The target is an HMA domain-containing protein from Thiomicrospira.

Target sequence: MTTKPNAWIAGIVLSLSSLSMQAAEQTYEIQIGGVTCVSCVPRAEAEFKKMDGVKSIKTDVRKGEVSICTDGSIQFTEEQLNTIFRQRGFAFKSMTTKEGCV

Starting nanobody binder, numbered sequentially along the chain: QVQLVESGGGLAQAGGSLRLSCAASGRTSSIVEMAWFRQPPGKEREFVAAGDLIDDKTYYADSVKGRFTISRDNAKNTVYLQMNSLKPEDTAVYYCAAWAYDYDSGYGIKPYWGQGTQVTVSS

Structure prediction before any mutation:
């Protein structure tokens, strides 16, 4: 007796490839420190806005808050955002995520 | 790759004025922002003023707006902090900072700091 995993596996592969684009919006809420390059903010925001999947970015330097809304096609890790932010003159502190934008 | 030297600190009376200078040397063309921070006795270092060296915009902490002015001399790679109407709470070590691109081994903007200059305002 032999099972026929080929047809079963082939069907799964085709189904996964046709459904892979259903991603949910996410907001990344980032805390930054007070020792931050203030004039670097508009340049960093422009870089994020150019990335496919980034819908918006808002920065409030006085509150030390950055909010990035994505369409789900791009996923940021805390380590990635830490690196990106520190390289652009921000003092990265912490990050949380939540579903949806706004 | 950027060195900063502050000068102009000292003792002032309340209501008086001081002018701080920060001279930059090294790879000064890579600087995008020069700023002043201060550390009051027993407190964390806090932002005072910043100047964007690309578009000349300036930024001030609320506690110094209208009293302090940041300016710069592009020919000398020097920024200044004119401090008027000084108060005892302005007493601090004032630090110059510069954010500059690191073209040699990194790809980001790094902060560089001066040694600090003491400002003391007596009542």
């Amino acid at each position: 007796m032999t099972t026929k995993p080929n047809a079963w596996i082939a069907g799964i592969v085709l189904s996964l490839s046709s459904l892979s684009m259903q991603a949910a919006e996410q907001t990344y809420e980032i805390q930054i420190g007070g020792v931050t390059c203030v004039s670097c903010v508009p340049r960093a925001e422009a870089e994020f806005k150019k990335m496919d999947g980034v819908k918006s970015i808002k920065t409030d330097v006085r509150k030390g808050e950055v909010s990035i809304c994505t369409d789900g096609s791009i996923q940021f890790t805390e380590e990635q955002l830490n690196t990106i932010f520190r390289q652009r003159g921000f003092a990265f502190k912490s990050m949380t995520t939540k579903e949806g934008c706004v | 790759q950027v060195q900063l030297v502050e000068s102009g600190g000292g003792l002032a009376q309340a209501g008086g004025s001081l002018r701080l200078s920060c001279a930059a040397s090294g790879r000064t063309s890579s600087i995008v922002e020069m700023a002043w921070f201060r550390q009051p006795p027993g407190k964390e270092r806090e932002f005072v003023a910043a100047g964007d060296l690309i578009d000349d915009k300036t930024y001030y902490a609320d506690s110094v707006k209208g009293r302090f002015t940041i300016s710069r001399d592009n020919a000398k790679n020097t920024v200044y902090l004119q401090m008027n109407s000084l108060k005892p709470e302005d007493t601090a070590v004032y630090y110059c900072a510069a954010w500059a691109y690191d073209y040699d081994s990194g790809y980001g903007i790094k902060p560089y700091w001066g040694q600090g200059t003491q400002v003391t305002v007596s009542s």

All structures and binding effects here come from computer prediction rather than laboratory measurement.

## Round 1: positions 32 and 99

Is V32→Y + W99→F predicted to strengthen or weaken binding?

Prediction: It weakens binding sharply. In the starting design, our first template, V32 in CDR1 grazes the target's C37, S39, C40 and R43, while W99 in CDR3 rests against its V35, T36 and C37. The variant cannot be placed reliably, and either mutation could be responsible.

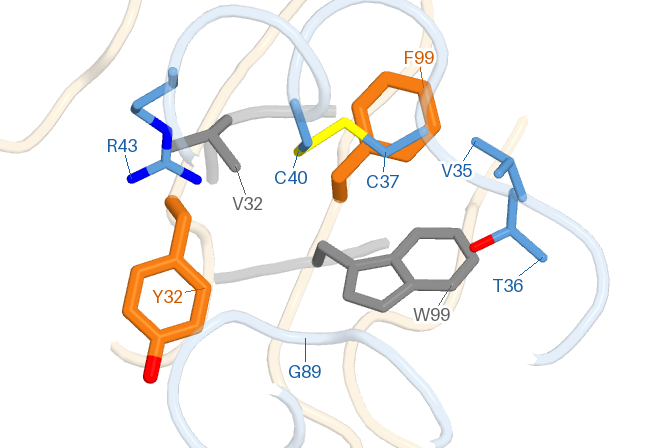
V32→Y + W99→F near target V35, T36, C37 and R43, with old side chains gray, new ones orange and target residues blue. Throughout, dashed lines are the polar contacts of just the one model drawn; the text counts only contacts that most of the models share.

## Round 2: position 33

Would we expect E33→K to bind less well than the template?

Prediction: Yes, far less well. E33 in CDR1 lies against target C37 and hydrogen-bonds to S39 and to the backbone of V38 and S39. Lysine cannot accept hydrogen bonds as a carboxylate does, which may explain why no convincing complex forms.

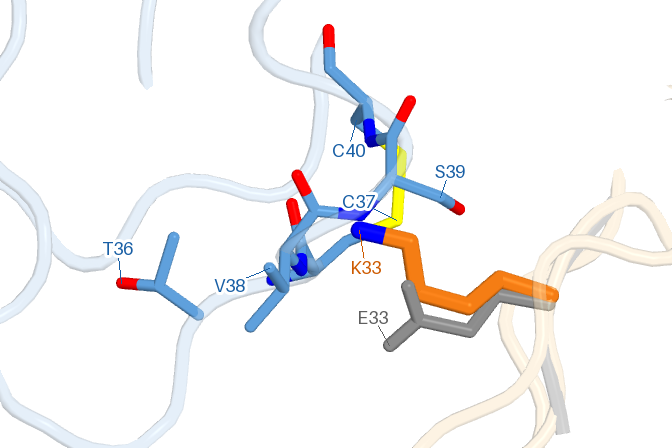
E33→K, overlaid on the earlier pose, beside target C37, V38 and S39.

## Round 3: position 99

How should we rate W99→F alone?

Prediction: Most likely beneficial, and this becomes the template. Phenylalanine keeps tryptophan's contacts with target V35, T36 and C37, so contacts alone do not explain the gain; perhaps the smaller ring fits more comfortably. This points to V32→Y as the trouble in round 1.

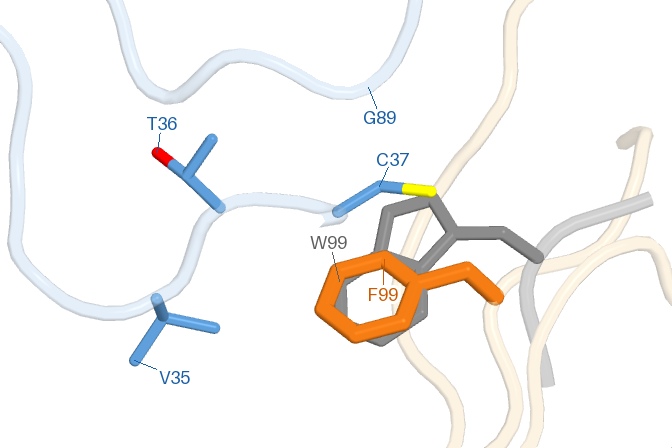
W99→F beside target V35, T36 and C37.

## Round 4: position 52

Would D52→L compromise the binder's hold?

Prediction: Yes, it probably would. D52 in CDR2 touches target S39 and forms a salt bridge with target R43. Leucine still reaches S39 but has no charge to offer the arginine, a likely cause of the loss.

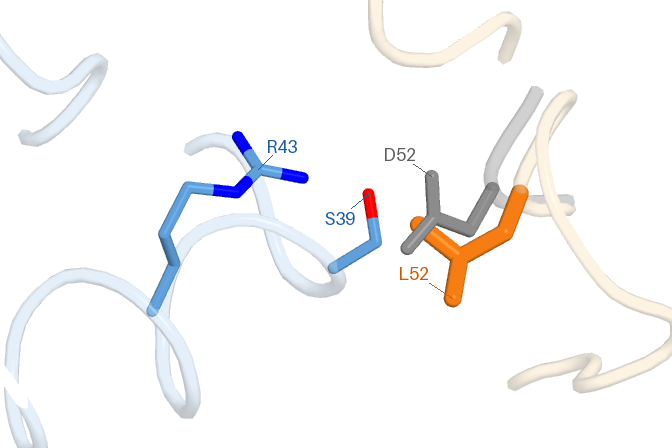
D52→L beside target S39 and R43.

## Round 5: positions 33 and 52

What does E33→L + D52→S do to binding?

Prediction: It severely impairs binding. The model finds no dependable arrangement. Leucine cannot make E33's hydrogen bonds to target V38 and S39, and serine cannot make D52's salt bridge to target R43, though we cannot apportion the damage.

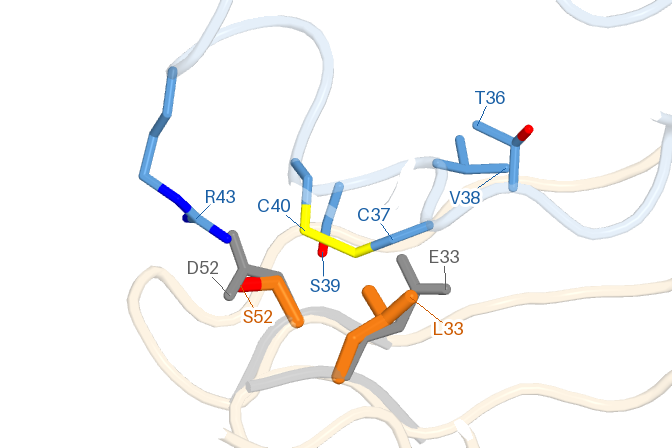
E33→L + D52→S, overlaid on the earlier pose, near target V38, S39 and R43.

## Round 6: position 99

Does F99→H leave the target more firmly bound?

Prediction: No, less firmly. Histidine hydrogen-bonds to target T36 and the backbone of T36 and C37, while the binder's D52 gains a hydrogen bond to target S39 and its Y59 reaches target P42. But target V35 loses contact with position 99 and with the binder's framework residues F37 and W113, and the binder's I109 loses its backbone bond to target Q87. The new polar bonds apparently cannot repay these losses.

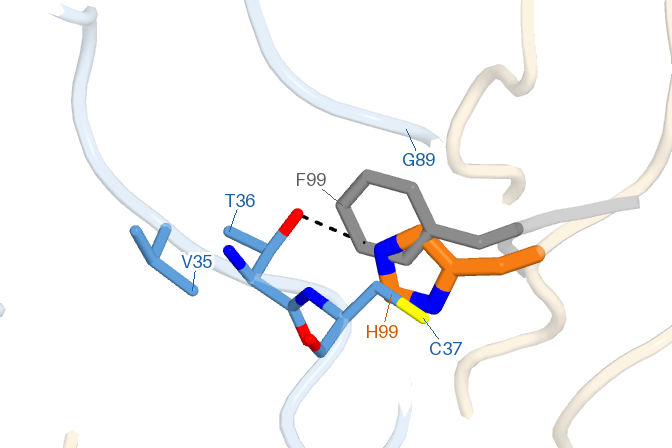
F99→H beside target V35, T36 and C37.

## Round 7: position 99

Is F99→K predicted to tighten or loosen binding?

Prediction: It loosens binding greatly. A flexible, charged chain replaces the ring lying against target V35, T36 and C37, and the binder's placement becomes uncertain. Burying a charge there is probably costly.

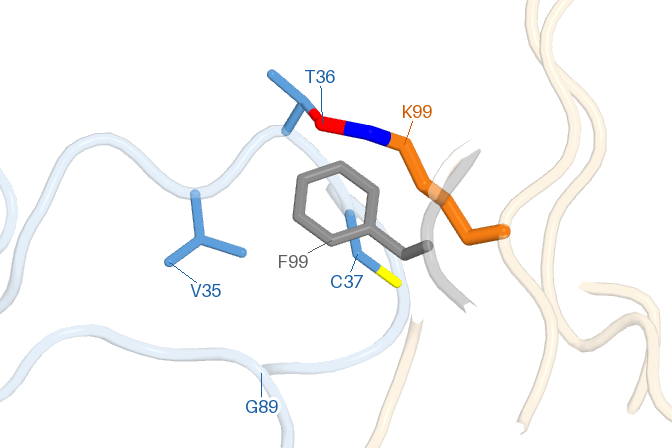
F99→K beside target V35, T36 and C37.

## Round 8: positions 59 and 108

Should we anticipate weaker binding from Y59→S + G108→A?

Prediction: Yes, much weaker. Y59 in CDR2 covers target V38 and S39, whereas serine only brushes V38. In CDR3, alanine at 108 skims target Q87 just as glycine does. The missing ring is the likelier cause, although neither mutation is tested alone.

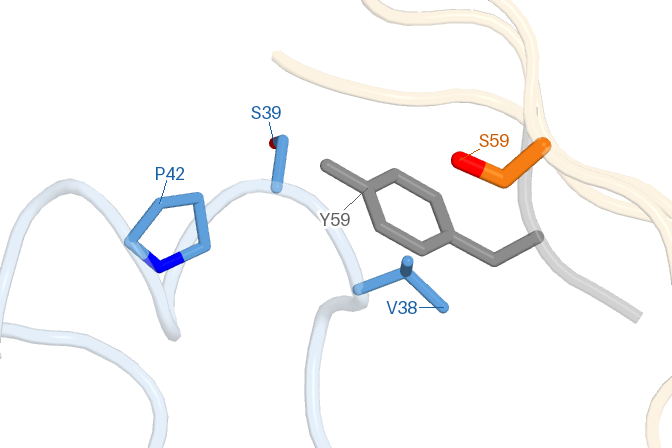
Y59→S beside target V38, S39 and P42.

## Round 9: positions 33 and 109

What rating does E33→D + I109→T deserve?

Prediction: Most likely very harmful. No reliable pose emerges. Aspartate keeps E33's charge but may be too short to reach target V38 and S39. Threonine offers less nonpolar surface than I109, which in CDR3 nestles against target C40, R88 and G89. Either could matter.

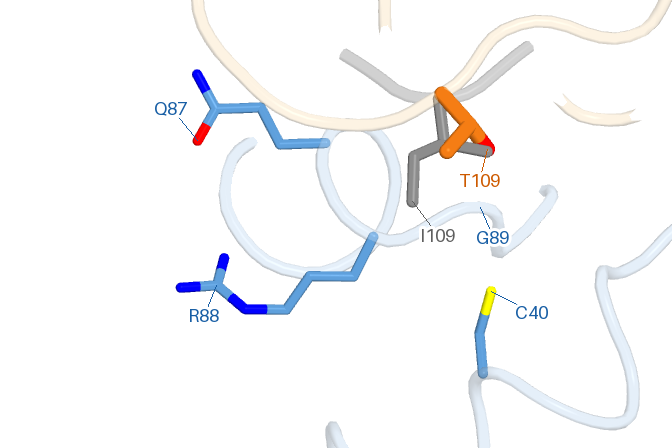
I109→T, overlaid on the earlier pose, near target C40, Q87, R88 and G89.

## Round 10: positions 52 and 59

Would D52→E + Y59→I put the hold at risk?

Prediction: Yes, it would probably weaken badly. Glutamate still touches target S39, but the salt bridge to target R43 disappears despite the retained charge, suggesting that geometry matters too. Isoleucine at 59 keeps target V38 but loses S39.

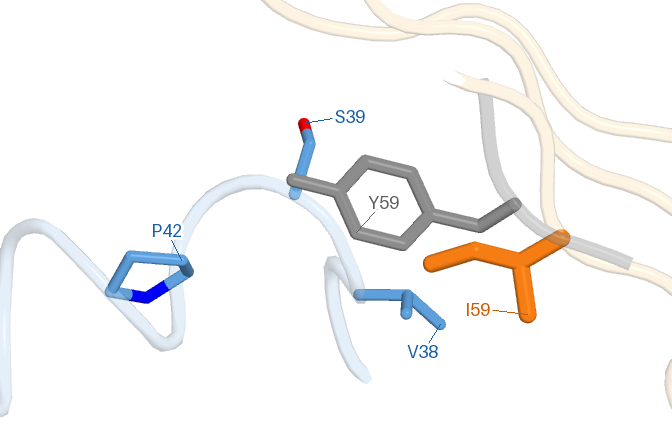
Y59→I beside target V38, S39 and P42.

## Round 11: positions 99 and 106

How does F99→L + G106→Q affect binding?

Prediction: It impairs binding heavily. The model cannot settle on a complex. Leucine is nonpolar but lacks the flat face that F99 presents to target V35, T36 and C37. Glutamine adds bulk where G106 in CDR3 just grazes target Q87. Their effects cannot be separated.

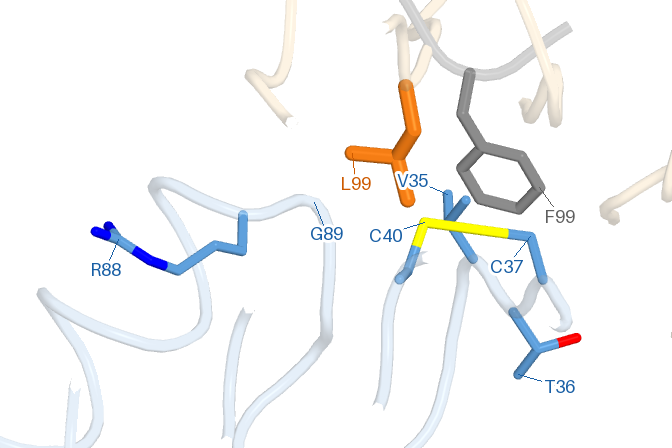
F99→L near target V35, T36 and C37.

## Round 12: positions 99 and 109

Is the target held more firmly with F99→Y + I109→L?

Prediction: No, far less firmly. Both mutations look conservative, yet the binder has no trustworthy placement. Tyrosine adds a hydroxyl to the ring beside target V35, T36 and C37, and leucine shifts the branching beside target C40, R88 and G89. At least one site seems sensitive to small changes.

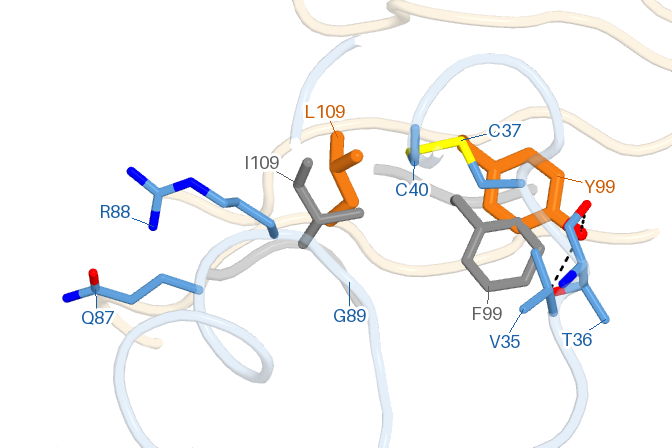
F99→Y + I109→L near target V35, C37, C40 and R88.

## Round 13: position 59

Is Y59→M predicted to help or hinder binding?

Prediction: It hinders binding. Methionine keeps target V38 but loses S39. The binder's E33 picks up contact with V38, while its D52 loses the salt bridge to target R43. Tyrosine may therefore help position its neighbors as well as supply surface.

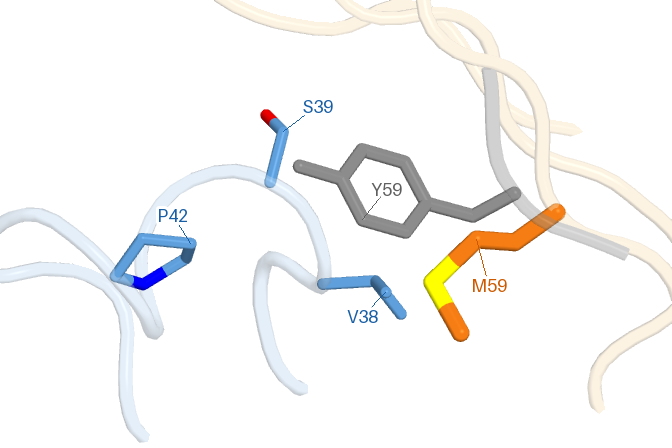
Y59→M beside target V38, S39 and P42.

## Round 14: position 99

Would we expect F99→A to fall short of the template?

Prediction: Yes, by a wide margin. A methyl group presumably cannot fill the ring's space against target V35, T36 and C37, and no credible pose results. Whatever helped in round 3, smaller is not always better.

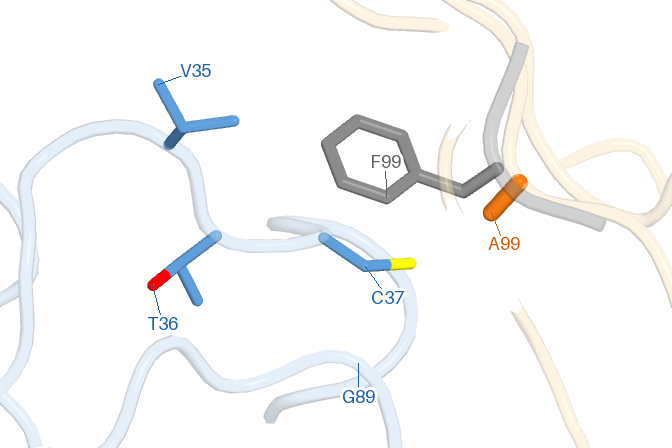
F99→A, overlaid on the earlier pose, beside target V35, T36 and C37.

## Round 15: positions 105 and 108

How should we judge S105→D + G108→T?

Prediction: Most likely beneficial, and both mutations join the template. Where G108 only skims target Q87, threonine settles against target R86. Nearby in CDR3, G106 gains a backbone hydrogen bond to Q87, and I109 moves its backbone bond from Q87 to R86 while now leaning on Q87. Position 105 has no lasting target contact before or after. Threonine is the more visible contributor, but an indirect role for aspartate remains possible.

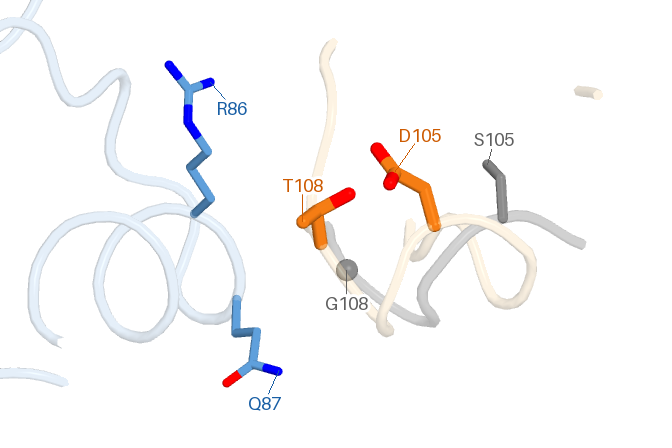
S105→D + G108→T with target R86 and Q87.

## Round 16: positions 52 and 59

Would D52→Y + Y59→L undermine the binder's grip?

Prediction: Yes, probably severely. Tyrosine at 52 touches target S39 but gives up the salt bridge to R43, and leucine at 59 keeps target V38 but not S39. The binder's G106 and I109 also lose their backbone bonds to target Q87 and R86, so the disturbance seems to spread from CDR2 to CDR3.

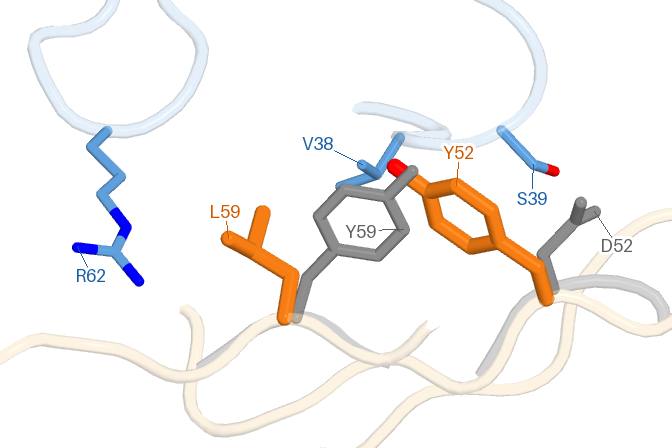
D52→Y + Y59→L, with the old binder overlaid on the new pose, near target V38, S39 and R62.

## Round 17: positions 33 and 106

What does E33→K + G106→K do to binding?

Prediction: It impairs binding drastically. Again the complex is unresolved. E33→K removes the carboxylate that bonds to target V38 and S39, and was enough to do this in round 2. We therefore learn little about lysine at 106, where glycine's backbone bonds to target Q87.

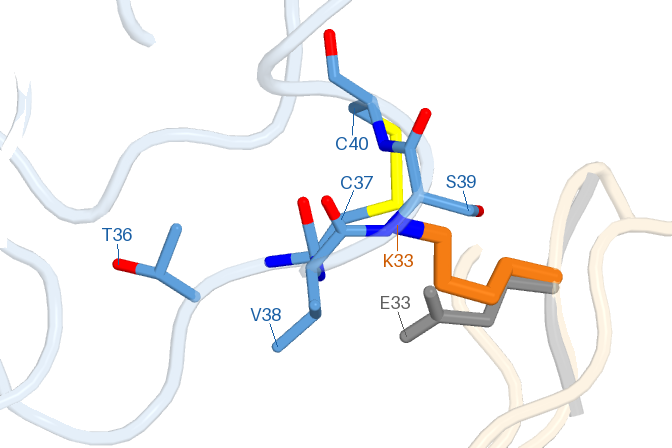
E33→K, overlaid on the earlier pose, beside target C37, V38 and S39.

## What the target wants

The best design comes from round 15 and carries W99→F + S105→D + G108→T. It is predicted to bind far better than the starting design, with a confidently modelled interface.

Final sequence: QVQLVESGGGLAQAGGSLRLSCAASGRTSSIVEMAWFRQPPGKEREFVAAGDLIDDKTYYADSVKGRFTISRDNAKNTVYLQMNSLKPEDTAVYYCAAFAYDYDDGYTIKPYWGQGTQVTVSS

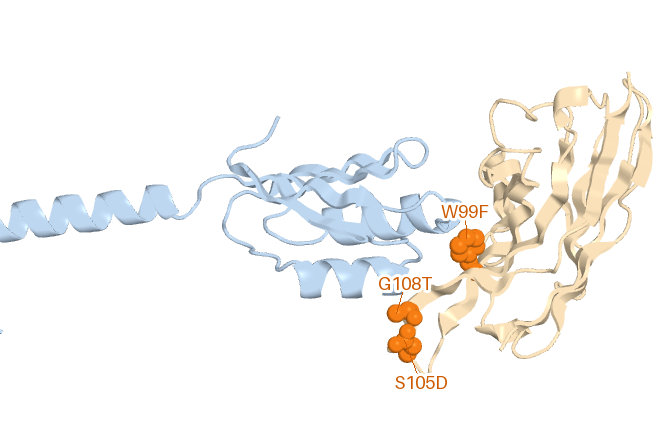
The final complex, with the target pale blue, the binder pale orange and side chains that differ from the start as orange spheres.

The predictions favor a nonpolar aromatic ring at binder position 99, phenylalanine over tryptophan, against target V35, T36 and C37. The binder's F37, P111 and W113 complete the cover over V35. They also favor keeping glutamate at 33 to hydrogen-bond with target V38 and S39, aspartate at 52 to pair with target R43, and tyrosine at 59 to span V38 and S39. Binder F47, I54 and D62 meet target V38, R43 and R62 respectively, but are never varied.

Along target R86 to G89, the favored CDR3 combines G106, T108 and I109 with D105, offering backbone hydrogen bonds and close packing, though these positions are only tested in paired mutations.

The predictions argue against lysine at 33, leucine at 52, methionine at 59, and histidine, lysine or alanine at 99, with tyrosine at 32 also suspect. Above all, they discourage giving up the binder's acidic contacts or trading the nonpolar cover over target V35 for extra hydrogen bonds.